# Changing a minibinder against a Mut7-C RNAse domain-containing protein

Our target is a bacterial Mut7-C RNAse domain-containing protein.

Target sequence: MMPCVGQDKEPDREIRFACDAMLGGLARWLRAWGYDAAWRRDISDWELIRLAQRERRVLLSSDQGIFRIGWVRDGDLPALWIPQGMSRQGQLEYVCRHLHLPRREPRCMRCGGALVPVRKEEVWERIPPKTRLWLDAYYQCQRCGQLFWEGTHWQRIERTLQHVAESVPR

Starting binder: PPLDLLMFFFDLYLILDDEEEEARRRGARRGARRRRMRRLVEEFAEEVGMDPEEAEEEFTRFLEEVQ

The predicted pose of the binder on its target:
């Protein structure tokens, strides 16, 4: 039996993202894939860089100009350029390939916070009446409070995520 | 707007955004997106027990907010 533990074994260190204003869709797909991806509609380039540095997020941008800024250009701030003209599924595939992102438990697609189970009776009045008749499993975002359940909307997202997983082999 | 409906509208937006990008690349019919959107909203409304016209109005309002 040979030792197989690395010297820096921090399995709970999770890669996180900061997405430029044009990448709101990619941010939501990354959250569905299981990653905390920050996005704000009107974030400026400098504010994005500051956010990525302060919170230790990998910066994602399709704006080539941001990559000419010294901190990004010189590699002091981890960043990945996202080609234009790709579908949102294609952007997710691209990021997953380049950064080797395993699929994880979904995060809140509204804000990227962690989802935790909640008892049905605690959120009863927030569940649509027909949904509460057949579904017992509910989740709530720890950060923003968004309620989540696996209805037909999630089944459509799940099919897309399955296609991404199949297209990013090995 | 109810928090639970926001989750549905984000999911629908993601689906329609991918379909719109694919259609633009191929030059496909524009009316097909509108028809699919209406059908998805109607399916959601039926699933949750919501009036379909109210659901369509809520989704339209949501789209105006994200554009």
């Amino acid at each position: 039996m040979m030792p197989c533990v690395g010297q820096d074994k921090e399995p709970d260190r999770e890669i996180r993202f900061a997405c430029d204003a044009m990448l709101g869709g990619l941010a939501r797909w990354l959250r569905a894939w299981g990653y905390d991806a920050a996005w704000r509609r009107d974030i400026s380039d400098w504010e994005l860089i500051r956010l990525a540095q302060r919170e230790r997020r990998v910066l994602l941008s399709s704006d080539q100009g941001i990559f000419r800024i010294g901190w990004v250009r010189d590699g002091d701030l981890p960043a990945l350029w996202i080609p234009q003209g790709m579908s949102r599924q294609g952007q997710l595939e691209y990021v997953c390939r380049h950064l080797h992102l395993p699929r994880r438990e979904p995060r809140c697609m509204r804000c990227g916070g962690a989802l935790v189970p909640v008892r049905k009776e605690e959120v009863w009045e927030r569940i649509p009446p027909k949904t509460r008749l057949w579904l017992d499993a509910y989740y709530q975002c720890q950060r923003c409070g968004q309620l989540f359940w696996e209805g037909t909307h999630w089944q459509r997202i799940e099919r897309t995520l399955q296609h991404v997983a199949e297209s990013v082999p090995r | 707007p109810p928090l639970d409906l926001l989750m549905f509208f984000f999911d629908l937006y993601l689906i329609l955004d991918d379909e719109e990008e694919e259609a633009r690349r191929r030059g496909a019919r524009r009316g097909a997106r509108r028809r699919r959107m209406r059908r998805l909203v109607e399916e959601f409304a039926e699933e949750v027990g919501m009036d379909p016209e109210e659901a369509e109005e809520e989704f339209t309002r949501f789209l105006e907010e994200v554009q």

Every structure here, and every gain, loss or tie in binding, is a computational estimate rather than a measurement.

## D4->E/D17->Q

What D4->E/D17->Q does to predicted binding, relative to the starting design, is reduce it. Binder D4, in the opening loop, rests against target R126, while D17, in helix 1, forms a salt bridge with target R88. Glutamine gives up that charge pairing, but the mutant cannot be placed reliably on the target, and we cannot separate the two changes.

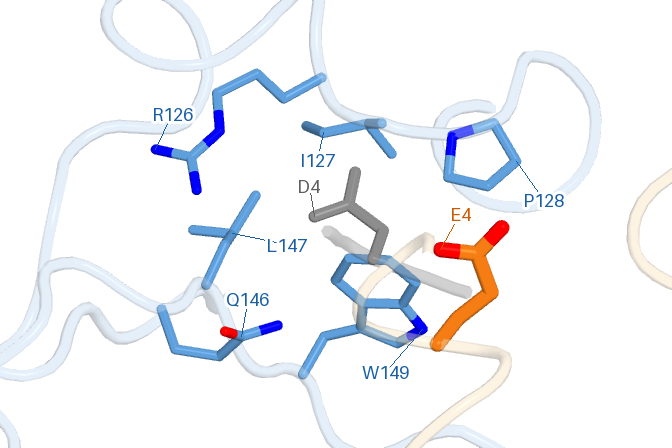
D4->E near target R126, Q146 and L147, with the old side chain gray, the new one orange and target residues blue. Dashes in these pictures mark polar contacts in a single prediction; the text follows the consensus of the predictions, so the two can differ.

## L14->E/V66->P

With L14->E/V66->P in place, predicted binding falls. Binder L14, in helix 1, nestles among target R28, W29, M109 and I157, while V66 only grazes target R41. We get no dependable bound structure. A charge in that largely greasy pocket is probably costly, though proline could also disturb the end of helix 3.

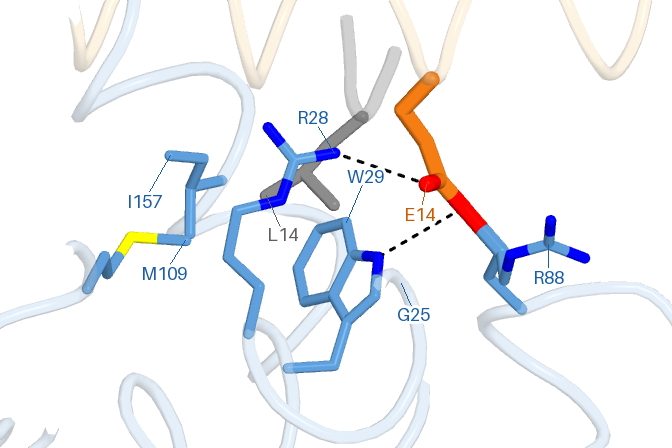
L14->E among target R28, W29, M109 and I157.

## R36->D

The R36->D form is predicted to grip the target about as tightly as the running best. Neither side chain at this helix 2 position makes a lasting target contact, which may be why a charge reversal is tolerated. Ties, like losses, are not carried forward.

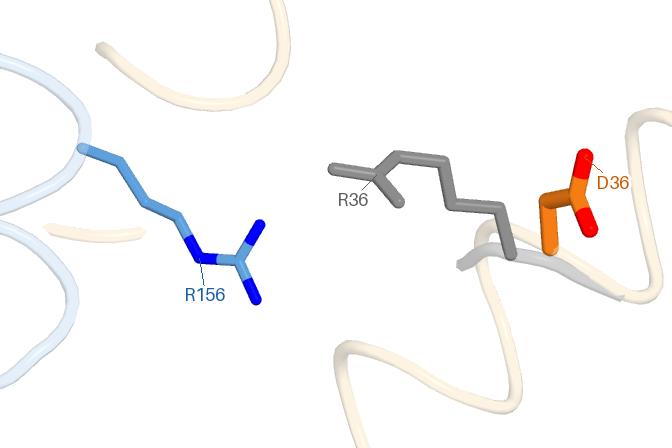
R36->D, shown with target R156.

## L3->E

What L3->E does to computed binding is essentially nothing. The loop leucine brushes target R126, whereas the glutamate hydrogen-bonds through its backbone to target Q146. Contacts also shift around binder I15 and D18, with no net benefit.

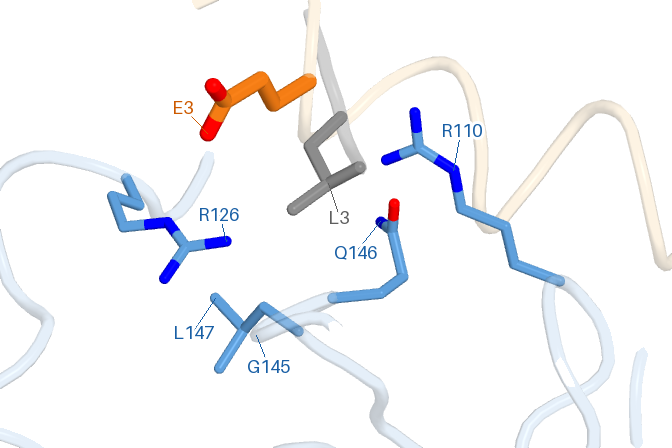
L3->E near target R126 and Q146.

## D4->L

With D4->L in place, modelled binding drops. The aspartate lies against target R126, and the mutant has no trustworthy placement. An acid probably suits that arginine better than leucine does. The earlier glutamate mutant keeps the charge and also loses, but it differs in length and carries a second change.

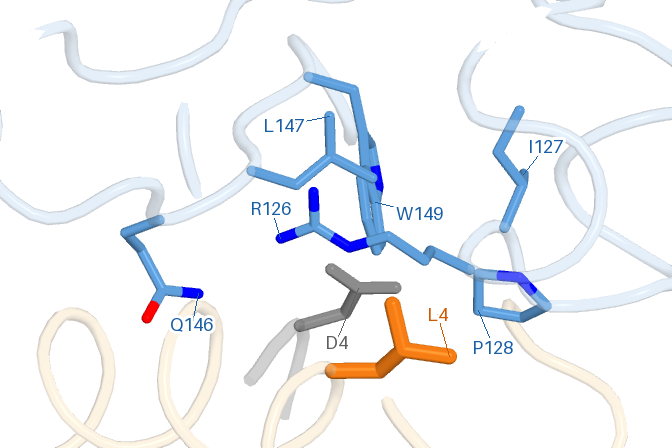
D4->L near target R126, Q146 and L147.

## F8->N/V48->R

The F8->N/V48->R form is expected to hold the target less tightly. Binder F8, in helix 1, leans on target H153, and V48, in helix 2, on target P128. How the mutant would sit is uncertain. Both changes make a nonpolar contact residue polar, and either could be responsible.

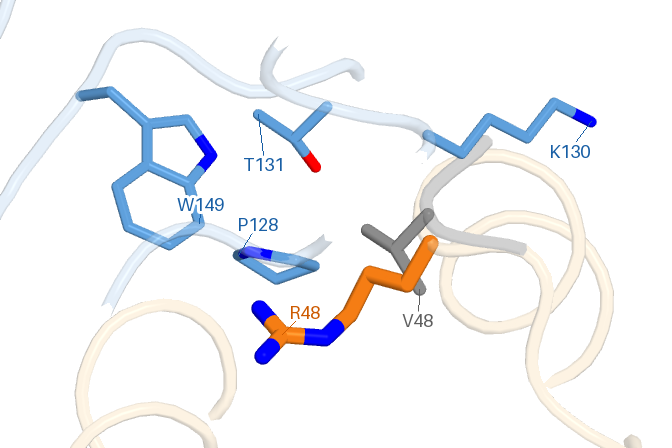
V48->R near target P128, K130 and W149.

## L40->F

What L40->F does to predicted binding is weaken it. Binder L40 reaches from helix 2 to target R156. The larger, stiffer ring may not fit, but we have no reliable mutant complex to check. The starting design is still the running best.

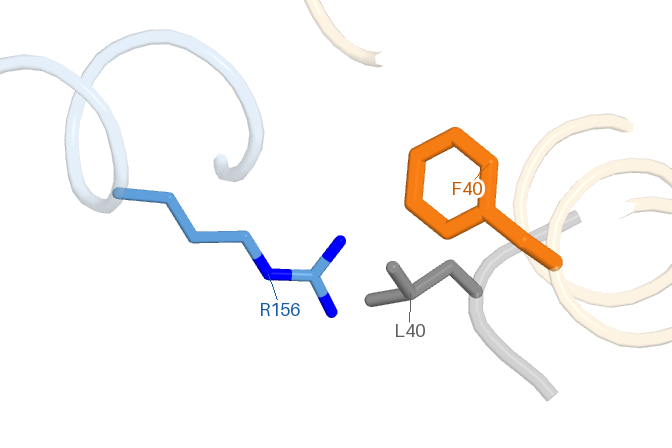
L40->F beside target R156.

## D11->Q

With D11->Q in place, computed binding rises. In helix 1, the aspartate touches target H153 and I157; glutamine keeps the latter and reaches target M109 and W154. Binder I15 and D18 gain contacts too. A longer, neutral side chain is plausibly easier to bury among these hydrophobic groups. This becomes our running best.

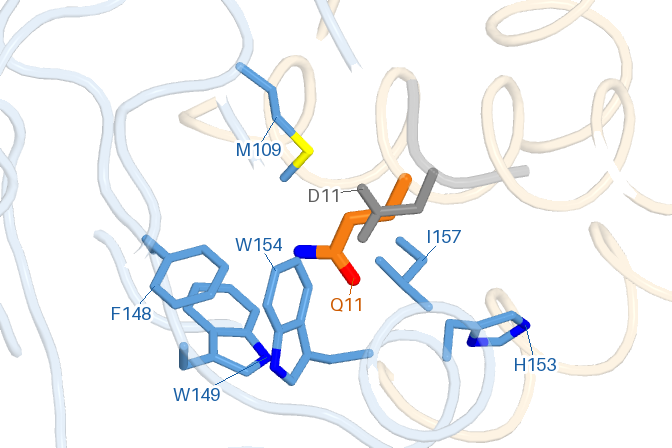
D11->Q among target M109, H153, W154 and I157.

## V66->Q/Q67->E

The V66->Q/Q67->E form grips about as tightly, by prediction. At the binder's tail, Q66 gains a hydrogen bond to target R28, which valine only skims, while position 67 loses its backbone hydrogen bond to target R41. These may offset each other, and we keep neither change.

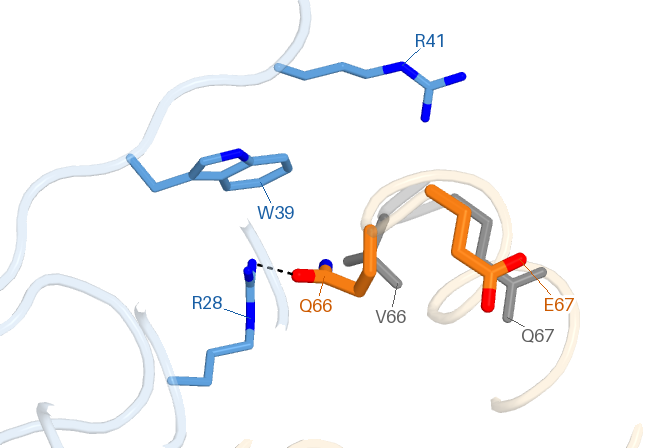
V66->Q/Q67->E near target R28, W39 and R41.

## I15->V

What I15->V does to modelled binding is next to nothing. Both side chains reach from helix 1 to target H153, R156 and I157, so isoleucine's extra carbon seems dispensable. The running best stands.

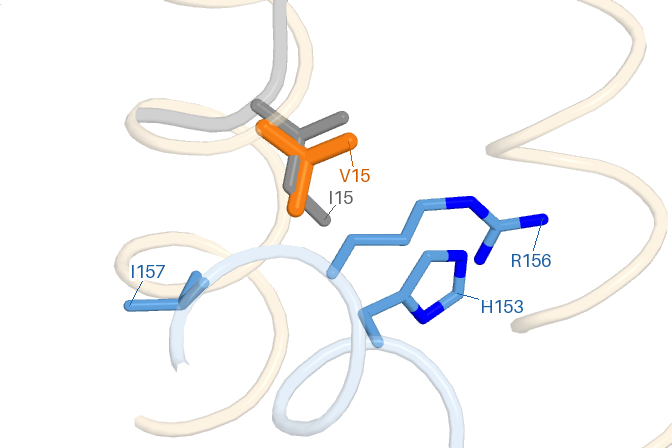
I15->V against target H153, R156 and I157.

## Y13->E

With Y13->E in place, predicted binding rises sharply. The helix 1 tyrosine lies against target R28; glutamate keeps that contact and adds a salt bridge. The backbone of binder V66 now hydrogen-bonds to the same arginine. This single change earns the credit, most likely through charge pairing, and we carry it forward with Q11.

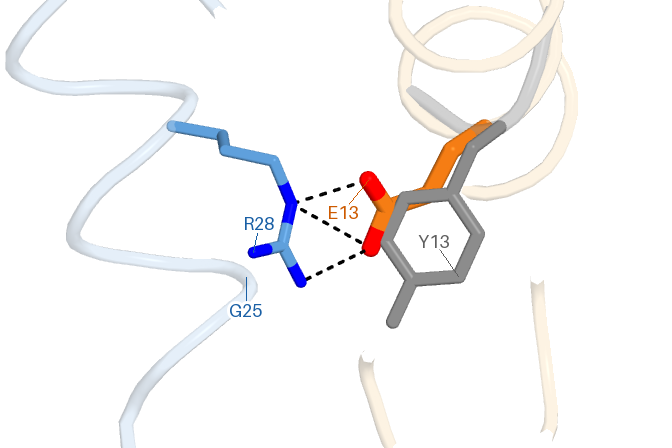
Y13->E beside target G25 and R28.

## F8->W/E22->D

The F8->W/E22->D form has a weaker predicted grip. Binder F8 now touches target P128, W149 and H153, and tryptophan loses the histidine. Position 22, further along helix 1, has no persistent target contact with either acid. That points toward the bulkier ring, although this pair cannot prove it.

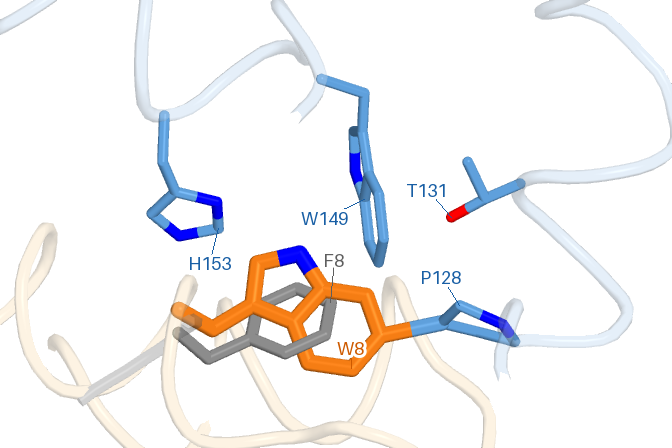
F8->W among target P128, W149 and H153.

## E13->Q/E64->K

What E13->Q/E64->K does to computed binding is reduce it greatly. Binder Q13 still touches target R28, but the salt bridge disappears, as does the backbone hydrogen bond from binder V66. Position 64, in helix 3, hardly meets target R41 either way. The lost charge pair is the likelier cause, though lysine near an arginine may add repulsion.

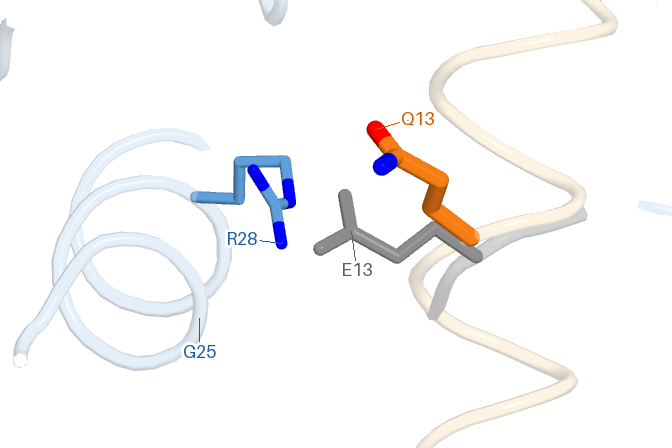
E13->Q beside target G25 and R28.

## D17->E/E19->M

With D17->E/E19->M in helix 1, predicted binding falls steeply. Binder E17 keeps the hydrogen bond to target W29 and gains a salt bridge with target R88, but no longer lies snugly against the tryptophan. Binder M19 gives up a salt bridge with target R156. Either loss could matter, and a new salt bridge evidently guarantees nothing.

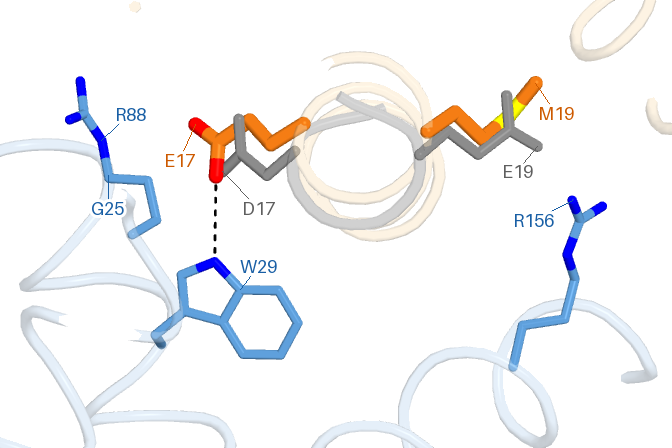
D17->E/E19->M near target W29, R88 and R156.

## M7->P/E46->K

The M7->P/E46->K form is predicted to grip more tightly. Early in helix 1, methionine touches target W149, while proline spans target L147, F148 and W149. Binder Q11 also gains a hydrogen bond to that strand's backbone. Position 46, in helix 2, only grazes target K130 before and after. Proline's compact ring, often tolerated near a helix's start, is the likelier contributor, but the changes come together and both go forward.

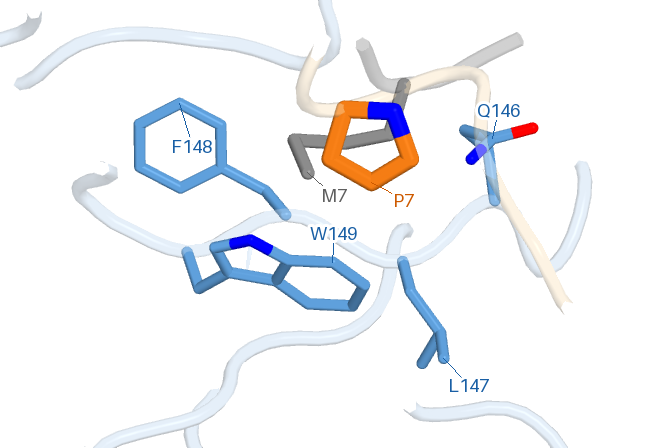
M7->P along target L147, F148 and W149.

## D18->I/V48->L

What D18->I/V48->L does to modelled binding is improve it. In helix 1, the aspartate touches target W29 and hydrogen-bonds to target T160. Isoleucine gives up that bond but touches both residues, plus target R156 and I157. Binder L48, like valine, meets target P128. Fuller nonpolar contact at either site could explain the gain, and both changes join the running best.

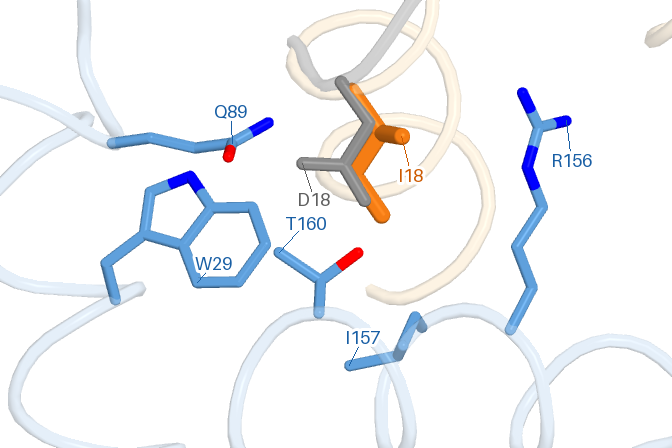
D18->I among target W29, R156, I157 and T160.

## E13->Q/L14->I

With E13->Q/L14->I in place, expected binding falls. Binder Q13 replaces the salt bridge to target R28 with a hydrogen bond, while I14 keeps leucine's partners, target W29, M109 and I157. Both mutants carrying Q13 lose ground, suggesting that the charge matters, though neither tests it alone.

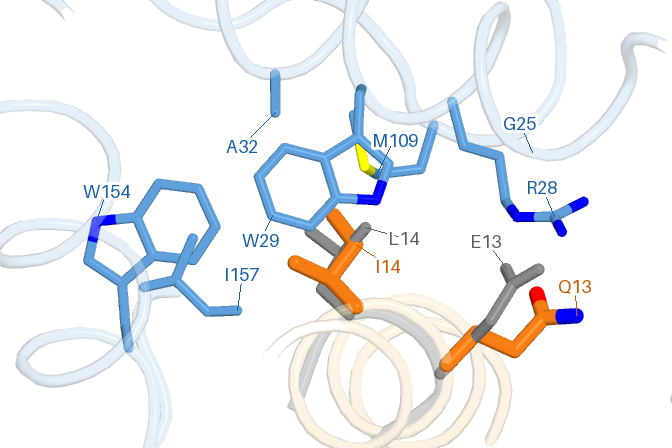
E13->Q/L14->I near target R28, W29, M109 and I157.

## E21->D

The E21->D form is computed to grip about as tightly as the running best. In helix 1, glutamate hydrogen-bonds to target S87, while the shorter aspartate bonds to the backbone of target R88 and Q89. The arrangements seem interchangeable, and E21 stays.

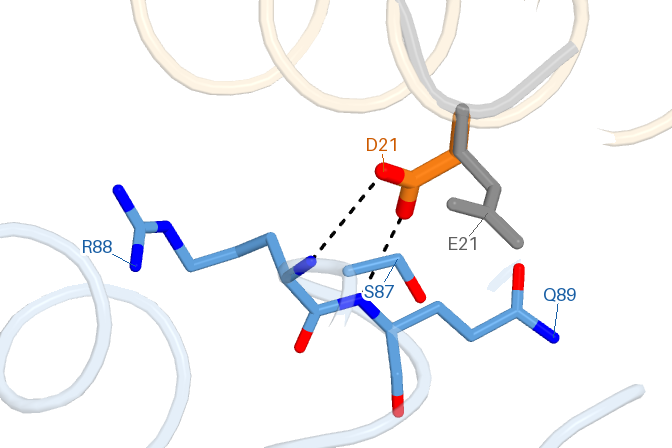
E21->D near target S87, R88 and Q89.

## The overall best: M7->P/D11->Q/Y13->E/D18->I/E46->K/V48->L

Our best design is predicted to bind far better than the start, and its interface is modelled with confidence.

Final binder: PPLDLLPFFFQLELILDIEEEEARRRGARRGARRRRMRRLVEEFAKELGMDPEEAEEEFTRFLEEVQ

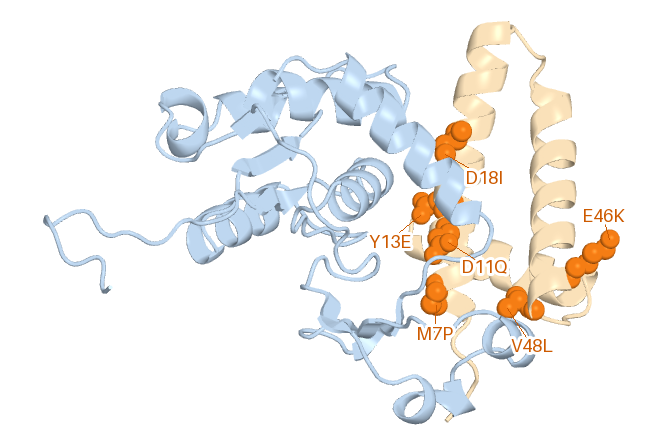
The final complex, with the target pale blue, the binder pale orange and side chains that differ from the start as orange spheres.

So what does this target want? The predictions favor an interface carried by helix 1. The clearest lessons, each from a single change, are glutamate at binder position 13 to pair with target R28, and neutral glutamine at 11, which ends up against target W154 and I157 and hydrogen-bonded to the backbone of target W149 and G151.

Less certainly, because they come from paired changes, the predictions favor nonpolar binder residues alongside: P7 on the target's L147 to W149 strand, F8 and L48 by target P128, and L14 and I18 against target W29 and I157. The best design also keeps acids at binder positions 4, 17 and 19, facing target R126, R88 and R156 respectively.

The predictions argue against removing those acids or the charge at 13, burying a charge at 14, making 8 and 48 polar, and enlarging 8 or 40. In short, they favor acids for the target's arginines and snug, uncharged side chains for the hydrophobic surface between them.